Interviewer: The target is a DUF2283 domain-containing protein from Pseudomonadota.

Target sequence: MIEFHDSIHSVDYMIDLKDISNIERRFRSSRGSESNYDVIFTFKSGKVIEMTLSDVDVTRLSSAVENT

Starting antibody Fv, each chain numbered sequentially: VH: QVQLQESGPGLVKPSETLSLTCTVSGGSVSNANYYWGWIRQPPGKGLEWIGSINPSGKTYYNPSLKSRVTISVDTSKNQFSLKMNSMTAADTAVYYCARGNILSEDLEYNVPNGPFDYWGQGTLVTVSS VL: QSALTQPPSVSGAPGQRVAISCTGSSANTGVSKYVHWYQQLPRTAPKLLIYGNKYRASGVPDRFSGSQSGTSASLVITGLQPEDEADYFCQSTDISTASEVFGTGTKVTVL

Modelled complex:
């Protein structure tokens, strides 16, 4: 279980990687020292969730994927 | 700002082992957002992916080359390396190292997809007696 | 998995439009949803041009565009310039074999 905060939509997500079939990420923008990414989760059910994450959260996601 | 530089011998005798190293500067081979690849190009021909390695040491190899290829990472030197056994004249090529930027990942097979966004300048390896 | 198929060459006069196709050998397996494009100028390393089907890499002019549909992708160059004369390669990932796959390459000639 990994928690993310999408500050653009003021929504918190709890993601279990066991439920996910695919993760996609695209660079969105940079402001100052912070980069943001659009991240798309495809669930094994076929459900899709998109969120905007910072580069810190994207790195945390990548590390979690690598450790599973 | 990330830079990659290939190093190793330019001439290899038939049946010998090629050993190449890629030195990474301006970034870390341990960064989980990236994976590190070797690609070659025979003179006048197209690009052939040899293999890739992620920061945890998991390797991915071109099935046609897999039996004679080993890719490794040395985090203390910020380097990754290619070893290719049993070289022949058909292996004469420019060898590139490159950084793969993970765009998507299939979690059922744990297979990343993404562009190679930074490349070394390439090193010509000639296999000749 | 075989290479992604590209035309061996395309040509156009300055200011014209050229398109380069990139086609997977399997309609339902082996070809990723995402295709990337590289430009290779003579005697240089490949340079990332388009990633994720349609996104331009930093510094790439907007006359370069990409698209993807089904098992096929396309790179389009509008307003063709002499400096666009190069080899162009597509690339994708075959998930079933965990392999990176490059296209056969296309030489663009500016007339």
């Amino acid at each position: 279980m990994i928690e993310f905060h999408d500050s653009i939509h003021s929504v918190d997500y709890m993601i279990d990687l066991k439920d996910i079939s695919n993760i996609e990420r695209r660079f969105r923008s940079s402001r100052g020292s912070e980069s943001n990414y659009d991240v798309i989760f495809t669930f094994k059910s076929g459900k899709v969730i998109e969120m905007t994450l910072s580069d810190v959260d994207v790195t945390r996601l990548s590390s979690a994927v690598e450790n599973t | 700002q990330v830079q990659l530089q290939e190093s190793g011998p330019g001439l290899v005798k038939p049946s010998e082992t090629l050993s190449l190293t890629c030195t990474v500067s301006g970034g870390s081979v341990s960064n989980a957002n990236y994976y590190w690849g070797w690609i070659r190009q025979p003179p006048g021909k197209g690009l052939e992916w040899i293999g890739s390695i992620n920061p945890s040491g998991k390797t991915y190899y071109n099935p046609s080359l897999k039996s004679r290829v080993t890719i490794s990472v040395d985090t203390s030197k910020n380097q990754f390396s290619l070893k290719m056994n049993s070289m022949t004249a058909a292996d004469t090529a420019v060898y590139y190292c490159a950084r793969g930027n993970i765009l998507s990942e299939d979690l059922e097979y744990n297979v990343p997809n993404g562009p190679f966004d930074y490349w070394g300048q390439g090193t010509l390896v000639t296999v000749s007696s | 998995q075989s290479a992604l198929t590209q035309p061996p060459s395309v040509s156009g006069a300055p200011g014209q439009r050229v398109a380069i196709s990139c086609t997977g050998s399997s309609a339902n397996t082996g070809v990723s949803k995402y295709v990337h494009w590289y430009q290779q100028l003579p005697r240089t390393a490949p340079k990332l041009l388009i990633y994720g089907n349609k996104y331009r890499a930093s510094g790439v002019p907007d006359r370069f565009s990409g698209s993807q549909s089904g098992t096929s992708a396309s790179l389009v160059i509008t307003g063709l310039q002499p400096e666009d004369e190069a080899d162009y390669f597509c690339q994708s990932t075959d998930i079933s074999t965990a392999s990176e796959v490059f296209g056969t390459g296309t030489k663009v000639t500016v007339l």

Designer: All structures and binding outcomes here are computed predictions, not measurements.

Interviewer: Heavy Leu107 rests against target Ile20, Ser21, Ile23 and Val65. Rate leucine 107 to phenylalanine as positive, negative or null for affinity.

Designer: Negative, most likely. The mutant has no reliable modelled pose, so contacts can't explain why.

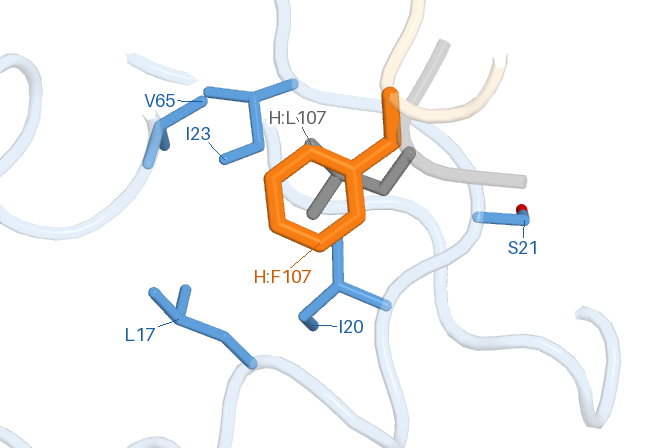
Heavy leucine 107 to phenylalanine near target Ile20, Ile23 and Val65, with the old side chain gray, the new orange and the target blue. Here and below, any dashes link polar atoms that lie close in one sampled model; a bond that most other predictions lack is treated as absent in the text.

Interviewer: Heavy Asn33 hydrogen-bonds to target Arg25, Thr59 and Ser62, while heavy Asn54 grazes Glu66. True or false: asparagine 33 to phenylalanine with asparagine 54 to aspartate weakens binding.

Designer: True, as predicted. The pose is uncertain, but lost hydrogen bonds or an acid near Glu66 could contribute.

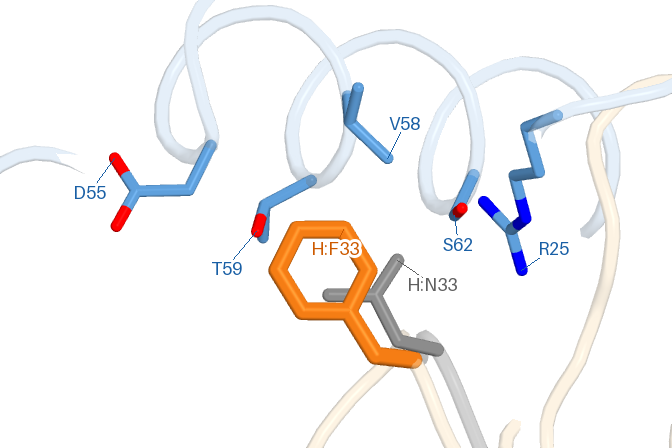
Heavy asparagine 33 to phenylalanine, overlaid on the earlier pose near target Arg25, Thr59 and Ser62.

Interviewer: What comes of heavy asparagine 33 to glutamate, at that same hydrogen-bonding site, with light tyrosine 51 to glutamine, which has no stable target contact?

Designer: A predicted reduction. Without a trustworthy pose, neither swap can be singled out.

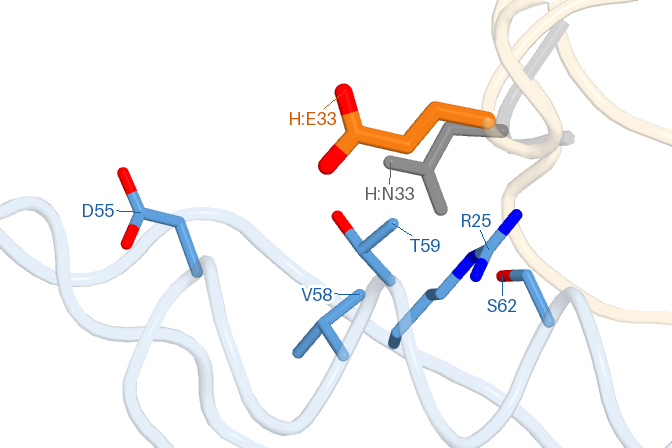
Heavy asparagine 33 to glutamate, overlaid on the earlier pose near target Arg25, Asp55 and Thr59.

Interviewer: Heavy Glu105, in CDR-H3, pairs backbones with target Ile23 and touches Val65. Rate glutamate 105 to tryptophan.

Designer: Strongly positive in the prediction, so this becomes the incumbent. Tryptophan keeps the backbone bond and packs against target Ile23, Arg25, Ser62 and Val65. Its broad ring probably suits this largely nonpolar patch between strand and helix better than a charge does.

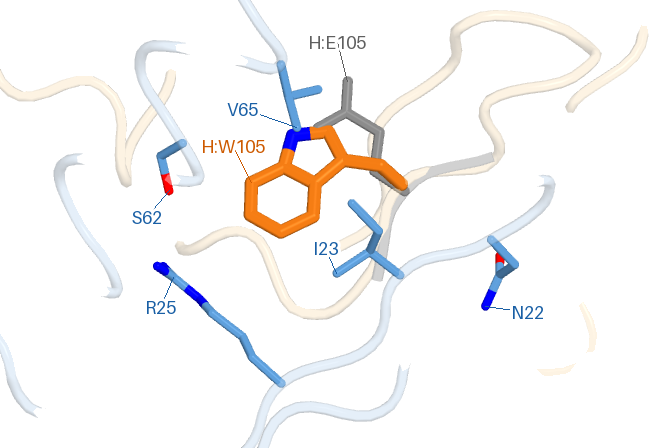
Heavy glutamate 105 to tryptophan among target Ile23, Arg25, Ser62 and Val65.

Interviewer: Heavy Asn33 keeps its three partners, and heavy Pro55 skims target Glu66. True or false: asparagine 33 to methionine with proline 55 to tyrosine binds less well than the incumbent.

Designer: True, the model says. Methionine meets target Arg25, Tyr37 and Val58, and tyrosine leans on Glu66. That packing may not repay the lost hydrogen bonds, or removing proline may loosen CDR-H2.

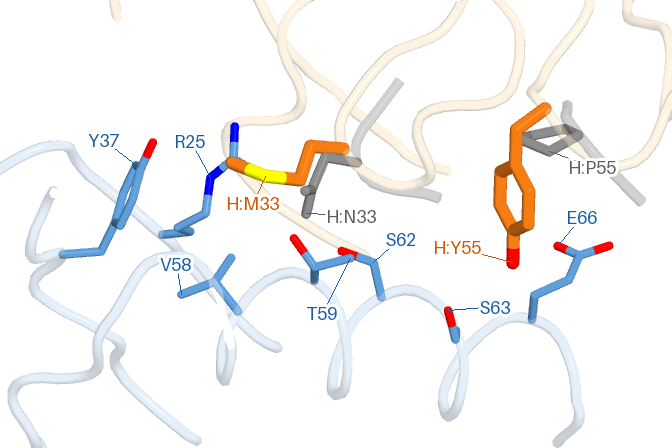
Heavy asparagine 33 to methionine and proline 55 to tyrosine, with target Arg25, Tyr37, Val58 and Glu66.

Interviewer: Heavy Asn101 hydrogen-bonds to target Arg25, and heavy Asp106 brushes Ser21 and Asn22. What follows from asparagine 101 to glycine with aspartate 106 to valine?

Designer: A large predicted reduction, with no dependable pose. The pair may disturb the shape of CDR-H3.

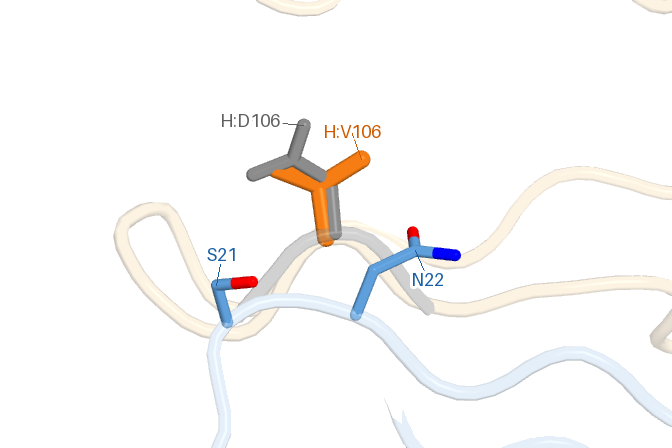
Heavy aspartate 106 to valine beside target Ser21 and Asn22.

Interviewer: Heavy Leu103 pairs backbones with target Arg25, one of heavy Asn33's partners. Rate asparagine 33 to leucine with leucine 103 to tyrosine.

Designer: Positive, most likely, and both carry forward. Leu33 trades hydrogen bonds for contact with target Val58. Tyr103 keeps the backbone pairing, lies against target Glu24 and hydrogen-bonds to it. A ring with a hydroxyl plausibly suits that acid, though the credit can't be divided.

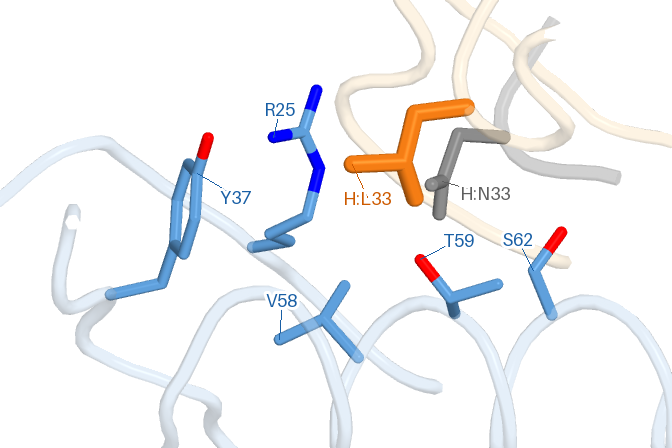
Heavy asparagine 33 to leucine near target Arg25, Tyr37 and Val58.

Interviewer: Heavy Leu107 still sits by target Ile20, Ile23 and Val65, and light Tyr34 hydrogen-bonds to Asn22 and Glu24. True or false: heavy leucine 107 to phenylalanine with light tyrosine 34 to phenylalanine weakens binding.

Designer: True, it is expected to bind less well. Phe107 additionally reaches target Leu17 and Asn22, but light Phe34 loses both hydrogen bonds. The missing hydroxyl may matter, although Phe107 also fares worse alone.

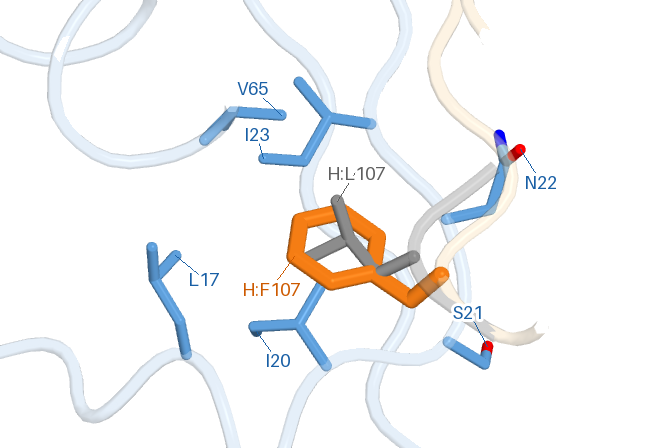
Heavy leucine 107 to phenylalanine among target Leu17, Ile20, Ile23 and Val65.

Interviewer: Heavy Ala32 bonds through its backbone to target Ser62. What's the outcome of alanine 32 to serine?

Designer: No meaningful predicted shift, so the incumbent stays. Serine makes the same bond, which needs no particular side chain.

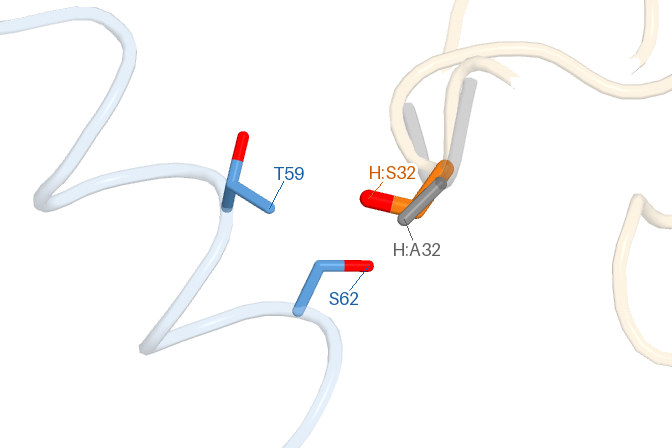
Heavy alanine 32 to serine beside target Thr59 and Ser62.

Interviewer: Heavy Leu33 touches target Val58, and heavy Leu107 covers Ile20, Ile23 and Val65. Rate leucine 33 to arginine with leucine 107 to valine.

Designer: Negative, most likely. Arginine gains a salt bridge to target Asp55 and a hydrogen bond to Tyr37, but the shorter valine misses Val65. An exposed salt bridge may not offset poorer packing.

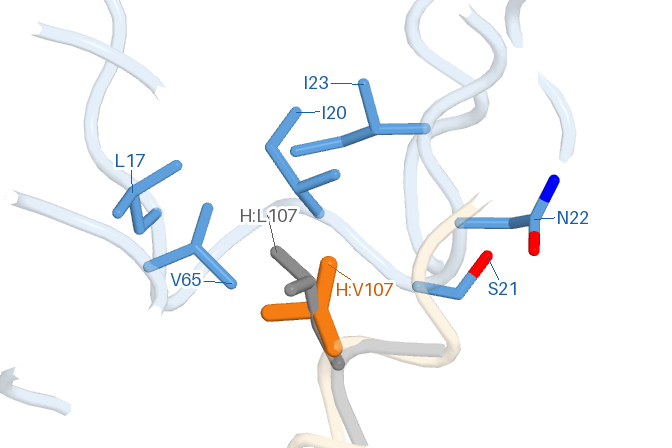
Heavy leucine 107 to valine near target Ile20, Ile23 and Val65.

Interviewer: Heavy Ala32 has its bond to target Ser62, and heavy Gly100 has no lasting target contact. True or false: alanine 32 to serine with glycine 100 to aspartate weakens binding.

Designer: False; it is predicted to bind better and becomes the incumbent. Ser32 only grazes the target and Asp100 makes no steady contact, but heavy Tyr35 now hydrogen-bonds to target Glu66. Since serine alone is neutral, aspartate probably helps indirectly, perhaps by shaping CDR-H3.

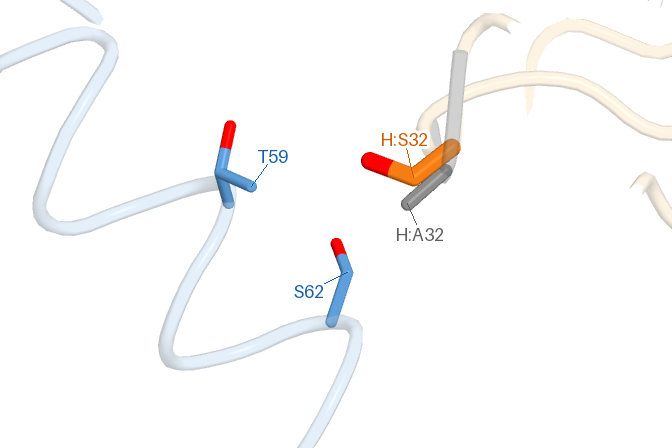
Heavy alanine 32 to serine, with target Thr59 and Ser62.

Interviewer: Heavy Leu33 lies against target Arg25 and Val58, and heavy Leu107 against Ile20, Ile23 and Val65. What comes of leucine 33 to asparagine with leucine 107 to tyrosine?

Designer: A large predicted reduction. Asn33 recovers its hydrogen bonds but leaves Val58, while Tyr107 keeps leucine's partners. Contacts explain little here, though both swaps put polar groups near nonpolar surface.

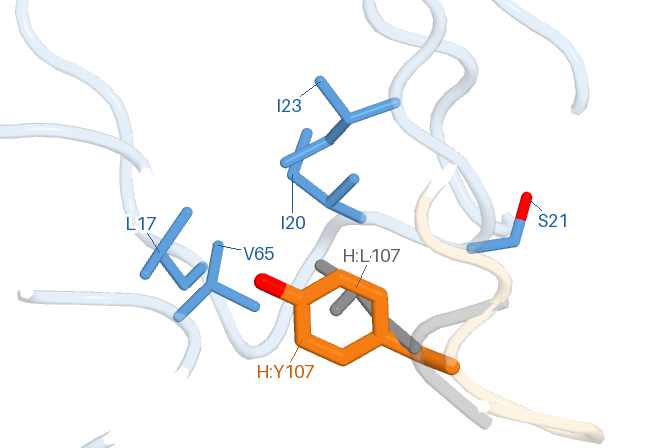
Heavy leucine 107 to tyrosine near target Ile20, Ile23 and Val65.

Interviewer: Heavy Tyr35 holds target Glu66, and heavy Leu107 occupies its nonpolar patch. Rate tyrosine 35 to asparagine with leucine 107 to arginine.

Designer: Negative, most likely. Asn35 loses touch with the target. Arg107 hydrogen-bonds to target Thr68 but gives up Val65, and its charge probably sits poorly beside isoleucines.

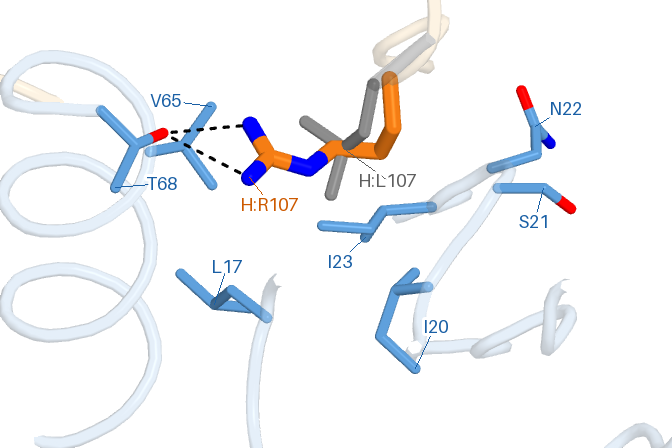
Heavy leucine 107 to arginine among target Ile20, Ile23, Val65 and Thr68.

Interviewer: Heavy Leu33 contacts target Arg25 and Val58, while heavy Pro115 has no steady target partner. True or false: leucine 33 to tyrosine with proline 115 to phenylalanine weakens binding.

Designer: False; predicted binding improves, giving a new incumbent. Tyr33 adds target Tyr37 to its partners, and heavy Ser32 hydrogen-bonds to Thr59. The ring may fill this site better, though Phe115, still off the target, could help indirectly.

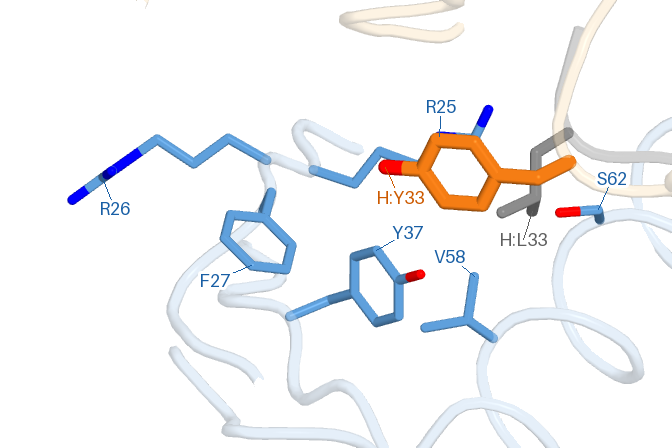
Heavy leucine 33 to tyrosine among target Arg25, Tyr37 and Val58.

Interviewer: Heavy Tyr33 packs against target Arg25, Tyr37 and Val58, and heavy Ser104 against Glu24. What follows from tyrosine 33 to histidine with serine 104 to lysine?

Designer: A steep predicted drop. Histidine adds hydrogen bonds to target Asp55 and Thr59 but stops packing against Arg25. Lysine touches Asn22 and Glu24 without a salt bridge. Heavy Ser32, heavy Tyr35 and light Tyr34 each lose a hydrogen bond, suggesting a wider disturbance.

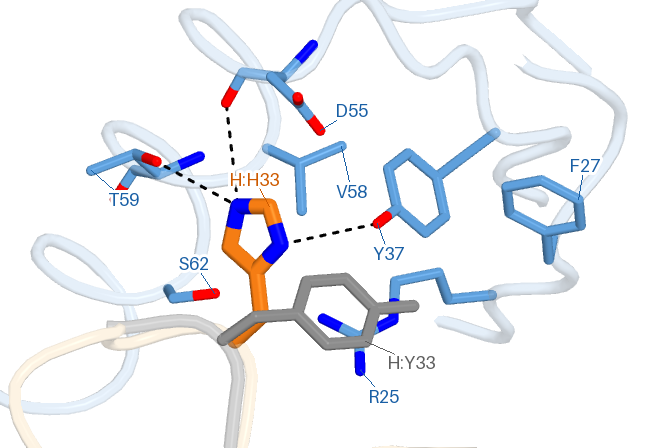
Heavy tyrosine 33 to histidine near target Arg25, Tyr37, Asp55 and Thr59.

Interviewer: Heavy Tyr33 has those same partners, and heavy Ile102 bonds through its backbone to target Arg25. Rate tyrosine 33 to arginine with isoleucine 102 to aspartate.

Designer: Strongly negative, by prediction. Arginine bonds to target Asp55 and Tyr37 but abandons the ring's packing, a plausible cost. Asp102 keeps the backbone bond without forming a salt bridge to Arg25.

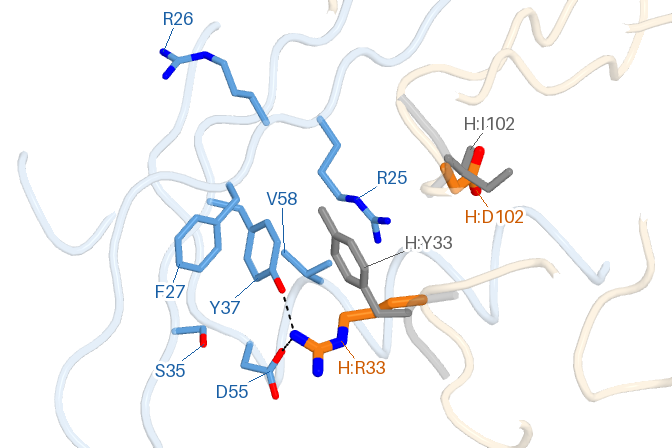
Heavy tyrosine 33 to arginine and isoleucine 102 to aspartate, with target Arg25, Tyr37, Asp55 and Val58.

Interviewer: Which design is best overall?

Designer: The incumbent with heavy Ser32, Tyr33, Asp100, Tyr103, Trp105 and Phe115, predicted to bind far better than the start.

Its sequence is: VH: QVQLQESGPGLVKPSETLSLTCTVSGGSVSNSYYYWGWIRQPPGKGLEWIGSINPSGKTYYNPSLKSRVTISVDTSKNQFSLKMNSMTAADTAVYYCARDNIYSWDLEYNVPNGFFDYWGQGTLVTVSS VL: QSALTQPPSVSGAPGQRVAISCTGSSANTGVSKYVHWYQQLPRTAPKLLIYGNKYRASGVPDRFSGSQSGTSASLVITGLQPEDEADYFCQSTDISTASEVFGTGTKVTVL

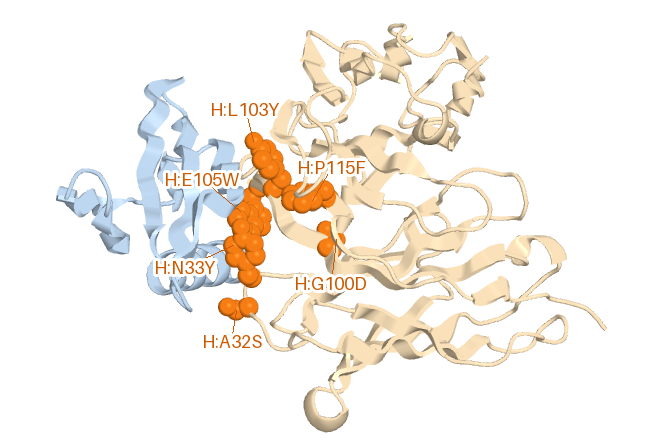
The final complex, target pale blue and binder pale orange, with changed side chains as orange spheres.

Interviewer: What does this target want from a binder?

Designer: The predictions favor a CDR-H3 whose heavy positions 103, 105 and 107 pair backbones with target Arg25, Ile23 and Ser21. Tryptophan at 105, between strand and helix, is the clearest single gain, and leucine suits the nonpolar patch at 107. Heavy Tyr33 covers target Arg25, Tyr37 and Val58. Other tyrosines offer hydroxyls to target acids: heavy Tyr103 and light Tyr34 to Glu24, and heavy Tyr35 to Glu66.

The predictions discourage replacing heavy Leu107, removing those hydroxyls or putting a charge at heavy 33, although most of that evidence comes from paired swaps. Extra hydrogen bonds and salt bridges repeatedly fail to rescue mutants that give up packing.